# Shaping a nanobody against a nucleotidyltransferase domain

The target was a polymerase beta nucleotidyltransferase domain-containing protein from Myxococcia, of which the sequence used here may represent one domain. The site was mostly helical, with contributions from strands and loops, and it mixed nonpolar patches with acidic and basic side chains.

Target sequence: MDLEPARDRILREVSAVAVIYLFGSAARDDLHASSDVDLAFLADRPLDPVARFALQERIAGDLHRDVDLVDLRTASTVMRVQVIVGGQILFERDPAERALFEASALGAYARLNEARRDILEDVRRSGRVHG

The binder was a nanobody that met this surface with all three complementarity-determining loops (CDR1, CDR2 and CDR3) and part of its framework.

Starting nanobody: QVQLVESGGGLVQAGDSLTLSCAASGRTDNTRLYGWFRQHPGKEREFVASITLLRNDIYYADSVKGRFTISRDDVKNMVYLQMNSLKPEDTAVYYCAAITLEITGGHRDLDLYWGQGTQVTVSS

Structure prediction before any mutation:
């Protein structure tokens, strides 16, 4: 799949983009004809949610696929780490800036996990019930 | 699920070097990151170093940059932390960590696994 149209549109429509990631199934070469395309970006400031949704739909038009577009400036720590460990880089303004963002997110995730360690271990031992 | 066992900790003097090892076993195919964290007495665990498996990106905490080196042996499922020019401030329990990511349908499972920890004590 050619992701240049998606990358280029994000760069045109979002000010001061630091990084763009492809993540999820597409980043693992697990893409099917019906698979969603998961994209994430980091910019100097958060994108207005209405603008983000409109941009997401325009990218979906560009790719002829459903698109999930994540603003990493406002994303949860868990979402940031999912993108970092499972993603591929489509654009980076400065490798040192990306390294700082990623290291910070990983540190935050470890602190979050330690604070909830007993709860997570108890759920795993009981078979991780979600229903 | 991945299991992690650290080794190589001990008592050393300031300026010495020490290499920590982490053996990964069990299910490792969904592992996306290996890292080292440390915990000083009475403090939260803090990030030391990591390597991402998809991109082989390596990151260090500022306090160890230039002195510590993370590496891995993918064939042996080993992760290493080479610690040079050790300081008393490096005294901590060091933990190997693995982050796994599973994607099934629209569901994403991110999990963090720890080893038991290995004590490093640096005397002045």
């Amino acid at each position: 799949m050619d992701l240049e149209p998606a990358r280029d549109r994000i760069l045109r429509e979002v000010s001061a983009v630091a990084v763009i990631y492809l993540f999820g199934s597409a980043a693992r070469d697990d893409l099917h004809a019906s698979s969603d395309v998961d994209l994430a970006f980091l910019a100097d400031r958060p994108l207005d949610p209405v603008a983000r949704f409109a941009l997401q739909e325009r990218i979906a038009g560009d790719l002829h696929r459903d698109v999930d577009l994540v603003d990493l400036r406002t994303a949860s720590t868990v979402m940031r780490v999912q993108v970092i460990v499972g993603g591929q880089i489509l654009f980076e303004r400065d490798p040192a800036e990306r390294a700082l963002f990623e290291a910070s997110a990983l540190g935050a995730y470890a602190r979050l996990n330690e604070a909830r360690r007993d709860i997570l271990e108890d759920v795993r031992r009981s078979g991780r019930v979600h229903g | 699920q991945v299991q992690l066992v650290e080794s190589g900790g001990g008592l050393v003097q300031a300026g010495d070097s020490l290499t920590l090892s982490c053996a990964a076993s069990g299910r490792t195919d969904n592992t996306r990151l290996y890292g080292w964290f440390r915990q000083h007495p009475g403090k939260e665990r803090e990030f030391v170093a990591s390597i991402t498996l998809l991109r082989n990106d390596i990151y260090y905490a500022d306090s160890v940059k230039g002195r510590f080196t993370i590496s891995r042996d993918d064939v042996k499922n080993m992760v290493y932390l080479q610690m040079n020019s050790l300081k008393p401030e490096d005294t901590a329990v060091y933990y190997c960590a693995a982050i796994t990511l599973e994607i099934t349908g629209g569901h994403r499972d991110l999990d963090l696994y720890w080893g038991q920890g290995t004590q490093v004590t640096v005397s002045s």

Residues are numbered sequentially along each chain, not by an antibody scheme. Nothing was measured in a laboratory: the structures were predicted, and each effect was judged by a computed interface score. Every mutant was made from the current lead, the best design up to that point, and compared with it.

## The CDR3 and CDR2 contact surfaces

The first mutant, I99T in CDR3, was predicted to bind more weakly than the starting design. Isoleucine had rested against target V81, V85 and Y109, whereas threonine only grazed Y109. Threonine is also branched near the backbone, but it is smaller and polar, so it probably covered this hydrophobic patch less well. Binder Y59 and L101 found extra packing, although Y59 lost its hydrogen bond to target R98. Isoleucine was retained.

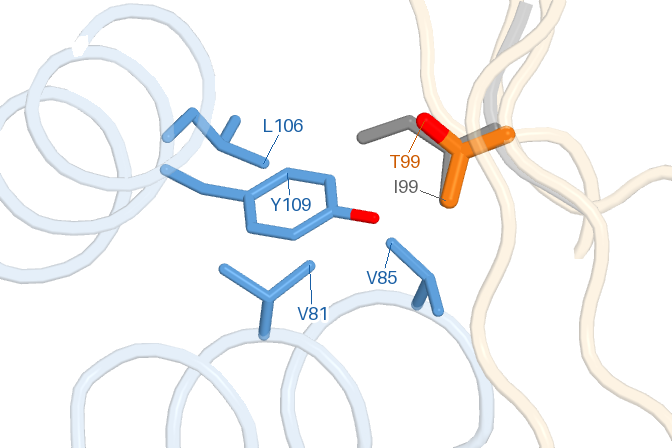
I99T beside target V81, V85, L106 and Y109, with the old side chain in gray, the new one in orange and target residues in blue. These views use one predicted model apiece and draw its polar contacts as dashes; some don't hold up in repeat predictions, and the text doesn't count them.

With D57Q in CDR2, predicted binding was greatly reduced. The aspartate had formed a salt bridge with target R98 while lying near the similarly charged target E102. Glutamine removed both the attraction and the possible repulsion, and the nanobody could no longer be placed reliably. The salt bridge probably outweighed the repulsion, though the added length may also have mattered. The swap was dropped.

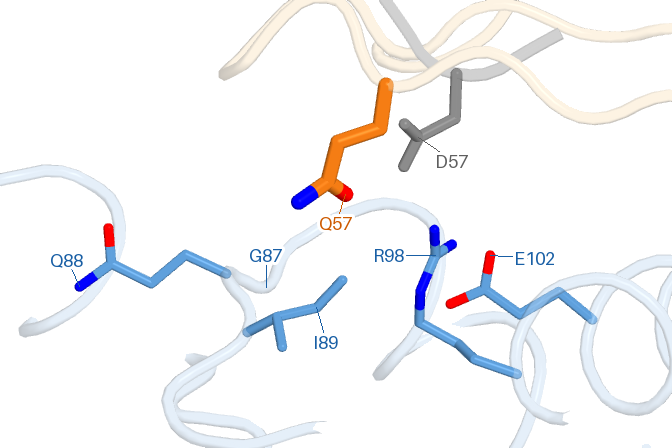
D57Q with target I89, R98 and E102.

L54E+R108K, which altered CDR2 and CDR3 together, was far inferior by the score and was discarded. Binder L54 had lain against target G86, while binder R108 had contacted target F23 and Q82 and paired with D38. The mutant had no dependable binding orientation. Glutamate put a charge in place of a nonpolar contact, and lysine kept arginine's charge without its flat guanidinium group, so either swap could have been responsible.

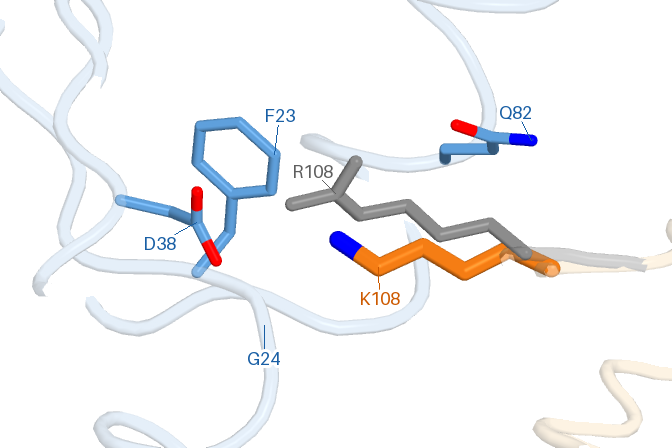
R108K with target F23, G24, D38 and Q82.

The modelled interface deteriorated sharply with R55L+D111I, another CDR2 and CDR3 pair. Binder R55 had hydrogen-bonded to the backbone of target I84 and G87, leaned on I89 and formed a salt bridge with target E102, despite the nearby positive charge of target R98. Binder D111 had merely brushed target Y109. The mutant's placement was uncertain, but leucine can make none of arginine's polar interactions, which made R55L the likelier cause. Neither swap was kept.

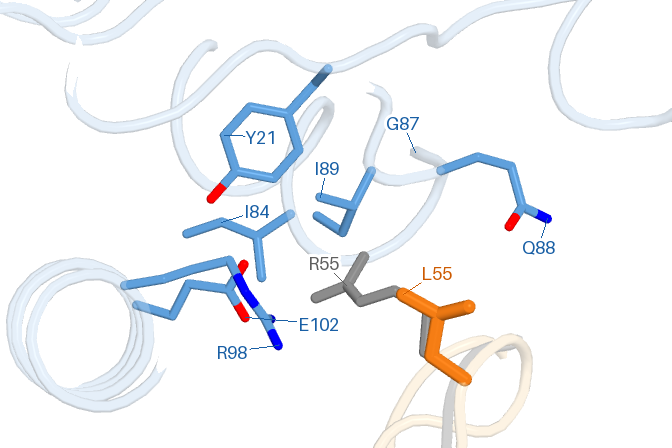
R55L, laid onto the earlier design's pose, with target I84, G87, I89, R98 and E102.

The CDR3 mutant L110R was predicted to bind much more weakly. Leucine had nestled among target V78, V81, Q82 and Y109, and with arginine no trustworthy complex emerged. A long, charged side chain is costly to bury without an acidic partner, which plausibly made it a poor match for this largely nonpolar surface. The starting design remained the current lead.

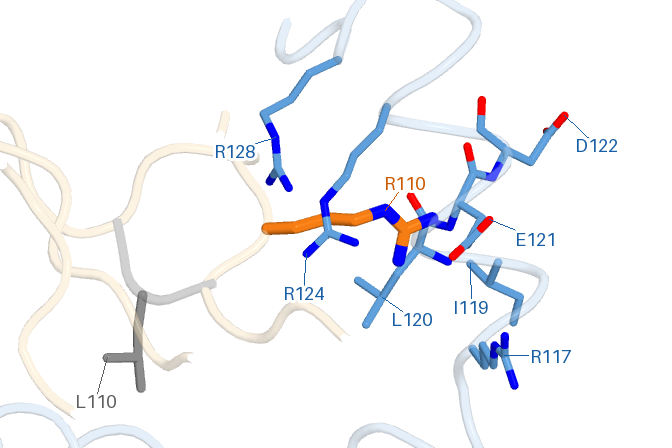
L110R, laid onto the earlier design's pose, with target residues including R117, L120, E121 and R124.

## CDR1 and the helical face

R32A, in CDR1, improved predicted binding and became the current lead. Arginine had touched target V85 but had also held a positive charge close to target R28. Alanine preserved the V85 contact without that charge, so relief of repulsion was a reasonable explanation. In CDR2, binder L54 also gained contacts with target G87 and Q88.

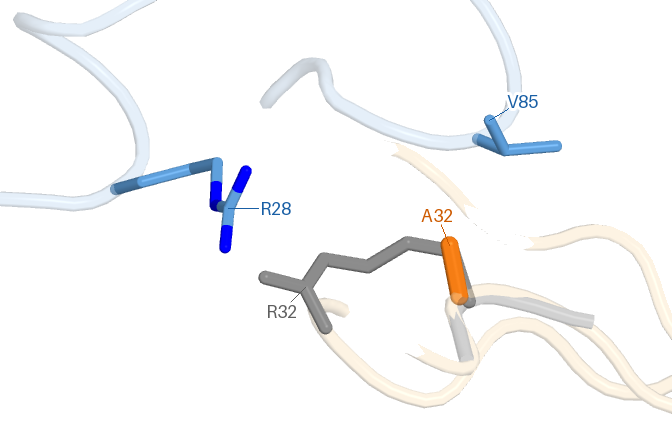
R32A with target R28 and V85.

On this new background, the CDR3 pair I99W+I103Q left predicted binding essentially unchanged. Where binder I99 had contacted target V85 and Y109, tryptophan reached V81 and L106 as well. Meanwhile, the packing of binder I103 against target G24 and R28 gave way to a glutamine that only skimmed G24 and S25. A gain may have offset a loss, or both swaps may have been neutral. Neither was carried forward.

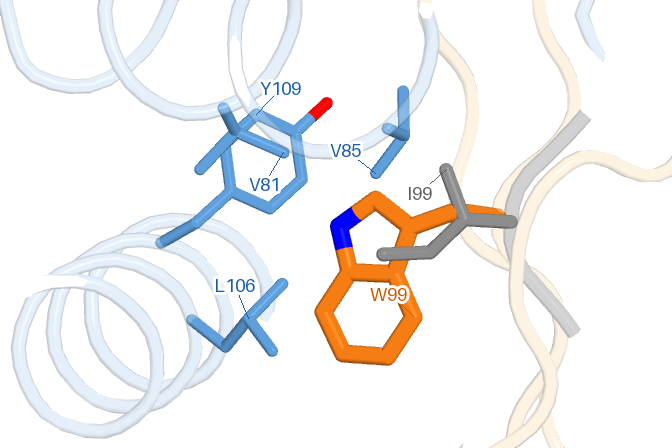
I99W with target V81, V85, L106 and Y109.

A32V, back in CDR1, was far inferior to the current lead by the score. Valine still touched target V85, but binder L101 lost its own contact with that residue, binder I103 left target G24, and binder L54 left target Q88. Size alone was an unlikely explanation, since the larger arginine had been less damaging. Branching next to the backbone may instead have disturbed the neighboring loops. Alanine stayed.

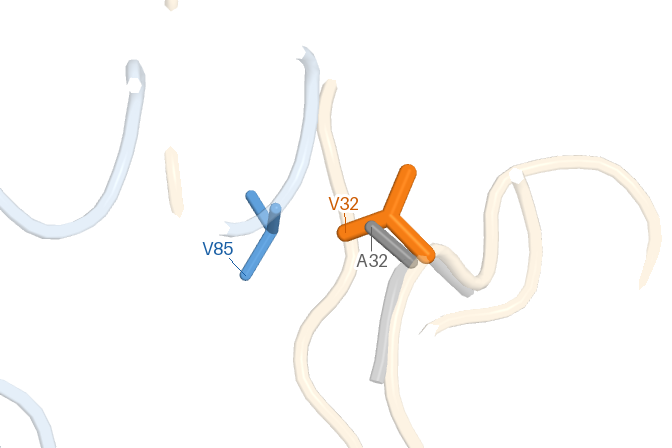
A32V beside target V85.

Shortening a CDR3 side chain with L112V greatly reduced predicted binding, and the swap was rejected. Valine met target Y109 and N113 just as leucine had. Elsewhere, binder R45 gained a backbone hydrogen bond with target E114, and binder L54 lost touch with target Q88. These modest changes did not explain so large a decline.

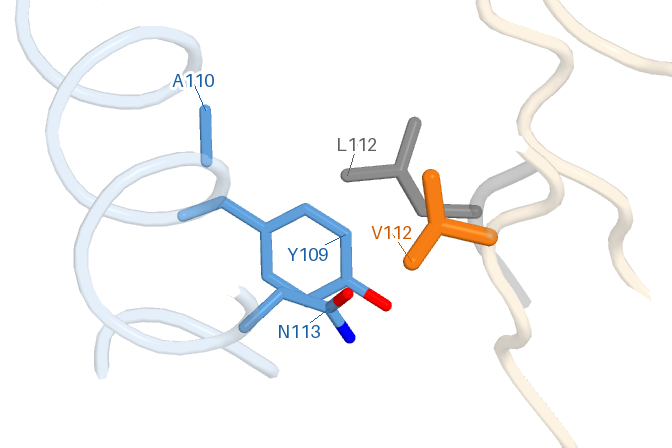
L112V with target Y109, A110 and N113.

## Around target I84, V85 and Y109

The CDR2 mutant R55V was predicted to bind far more weakly and was set aside. No convincing arrangement of the two proteins was found. Valine's short hydrocarbon side chain could replace neither arginine's hydrogen bonds to the backbone of target I84 and G87 nor its salt bridge with target E102. Because this swap came alone, it showed that replacing binder R55 was enough to undo the modelled interface.

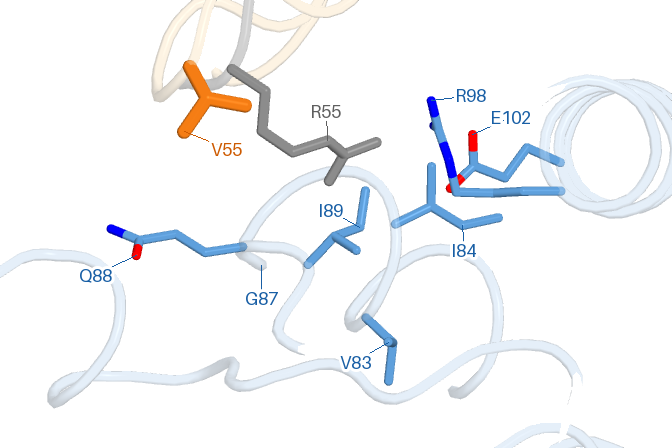
R55V with target I84, G87, I89, R98 and E102.

T52Y+L110T, spanning CDR2 and CDR3, was about level with the current lead by the score. Binder T52 had scarcely reached target I84, whereas tyrosine lay against I84 and V85 and hydrogen-bonded to target E102. At binder position 110, threonine kept the contact with target Q82 but traded packing on V81 and Y109 for hydrogen bonds to Y109, one involving the backbone. Binder R108 gained a salt bridge with target D68, while binder L54 lost target G87 and Q88. The new polar bonds thus brought no net benefit, and the pair was not adopted.

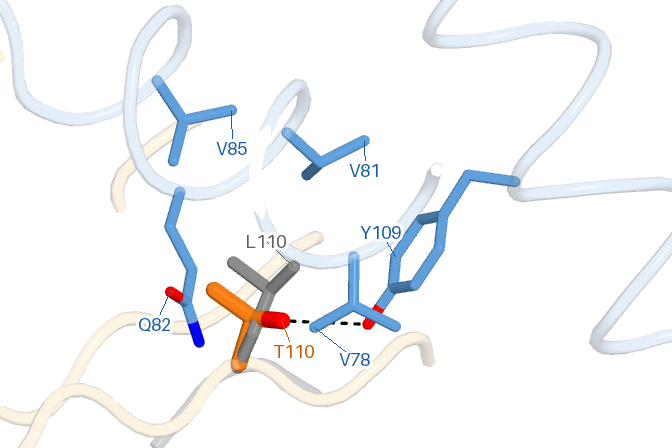
L110T with target V78, V81, Q82, V85 and Y109.

Predicted binding was greatly reduced by R55Q+D111L, again in CDR2 and CDR3, and the current lead stood. The mutant could not be positioned with confidence. Glutamine can donate hydrogen bonds, but it is shorter than arginine and cannot form the salt bridge with target E102. This suggested that polarity alone was insufficient at binder position 55. A contribution from replacing binder D111, only marginally in contact with target Y109, could not be excluded.

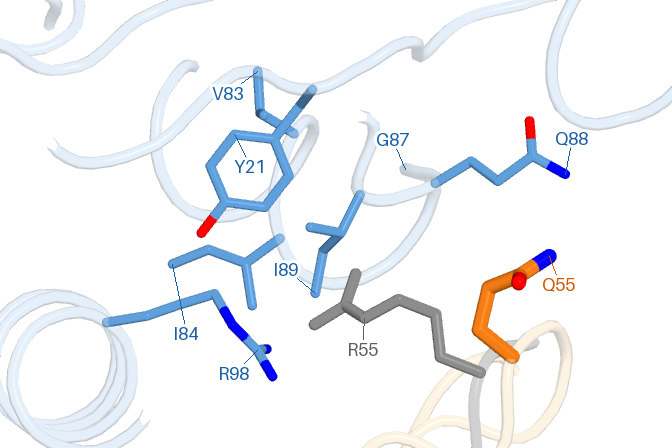
R55Q with target I84, G87, I89 and R98.

With I99M in CDR3, the modelled interface deteriorated. Methionine kept the contact with target Y109 and reached V81 and L106, and binder R108 gained a salt bridge with target D68. However, binder residues 99 and 101 both lost contact with target V85. Threonine at position 99 had also given up V85, whereas tryptophan in the neutral double mutant had kept it, so covering this valine seemed to matter more than hydrophobicity alone. Isoleucine was again retained.

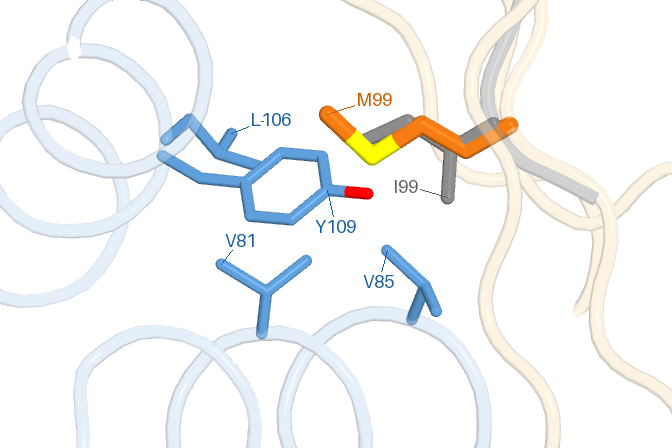
I99M with target V81, V85, L106 and Y109.

The CDR3 double mutant L110Y+L112T was predicted to bind much more weakly and was discarded. Both leucines had rested on target Y109, with binder L110 also meeting target V81 and Q82, and binder L112 meeting target N113. The mutant gave no reliable complex to inspect. Tyrosine may have been too bulky, but threonine resembles the valine that had already fared badly at position 112, so either swap could have sufficed.

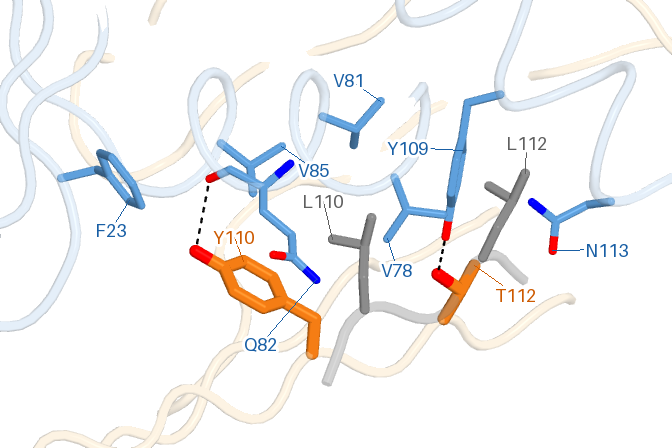
L110Y+L112T with target V78, V81, Q82, Y109 and N113.

## From target R28 across to the helical face

E102Y, in the binder's CDR3, left predicted binding about the same. The glutamate had made only glancing contact with target R28, and tyrosine made no consistent contact with the target. This position appeared to contribute little, even with an opposite charge nearby. The swap was not kept.

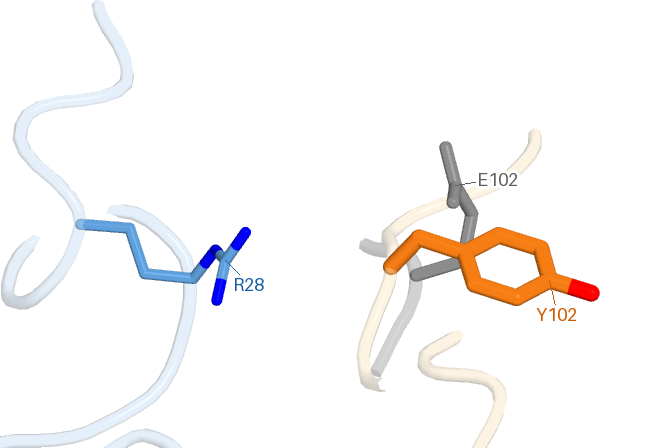
Binder E102Y with target R28.

T31V+I103E, in CDR1 and CDR3, was predicted to bind more tightly, and both swaps joined R32A in the current lead. Glutamate preserved isoleucine's packing against target G24 and R28 and added a salt bridge with R28. Binder T52 also gained a contact with target V85. Binder residue 31 had no persistent target contact before or after, so the new charge pair was the likelier source of improvement, although an indirect effect of T31V remained possible.

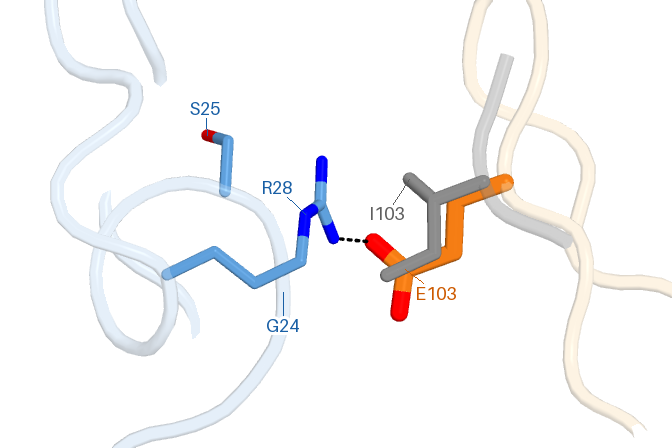
I103E with target G24, S25 and R28.

Y59L+L110V, in CDR2 and CDR3, was superior by the score and was carried forward. Leucine at binder position 59 gave up tyrosine's hydrogen bonds to target R98 and E102 but still lay against target A99 and E102. Valine at binder position 110 lost target V78, kept V81, Q82 and Y109, and added a backbone hydrogen bond with Y109. The smaller side chains may have let the loops settle more favorably, but their separate contributions were not resolved.

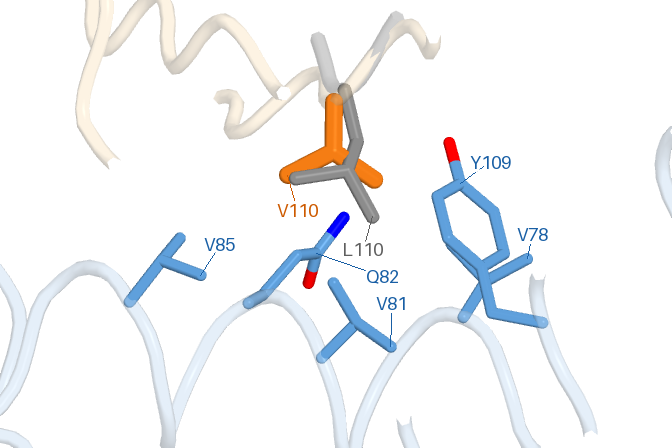
L110V with target V78, V81, Q82, V85 and Y109.

## The whole interface

The best design overall was T31V+R32A+Y59L+I103E+L110V. It was far superior to the starting nanobody by the score, and its interface was predicted with confidence.

Final nanobody: QVQLVESGGGLVQAGDSLTLSCAASGRTDNVALYGWFRQHPGKEREFVASITLLRNDILYADSVKGRFTISRDDVKNMVYLQMNSLKPEDTAVYYCAAITLEETGGHRDVDLYWGQGTQVTVSS

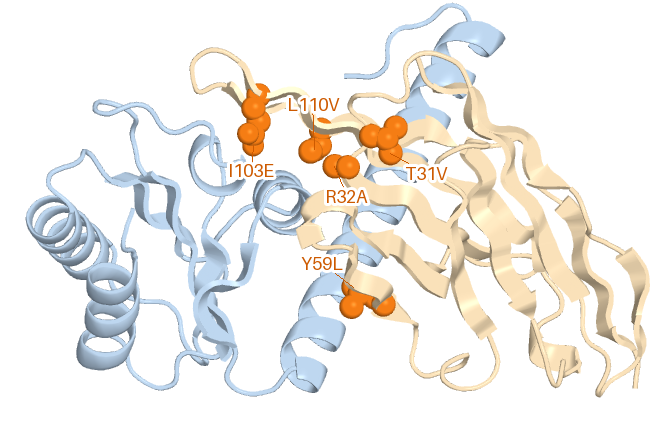
The whole final complex, with the target in pale blue, the binder in pale orange and the side chains that differ from the start as orange spheres.

The predictions favored a binder that covered the target's nonpolar helical surface with well-fitted hydrophobic side chains. Binder A32, L33, I99 and L101 gathered on target V85, while binder I99, V110 and L112 met target Y109. Alanine was preferred at position 32, isoleucine over threonine or methionine at 99, and leucine over valine at 112. Position 110 accepted small or medium uncharged residues. Framework F37, F47 and W114 extended this surface, although they were never varied.

Around that core, the predictions favored complementary charges: binder R55 with target E102 and the backbone of I84 and G87, binder D57 with target R98, binder E103 with target R28, and binder R108 with target D38 and D68. Single swaps supported the first two, whereas the evidence for the others came from double mutants. Binder position 59 could do without its hydrogen bonds, at least alongside L110V.

The changes to avoid, by these predictions, were removing binder R55 or D57, placing arginine at position 32 or 110, substituting valine at 32 or 112, and losing the contact between position 99 and target V85.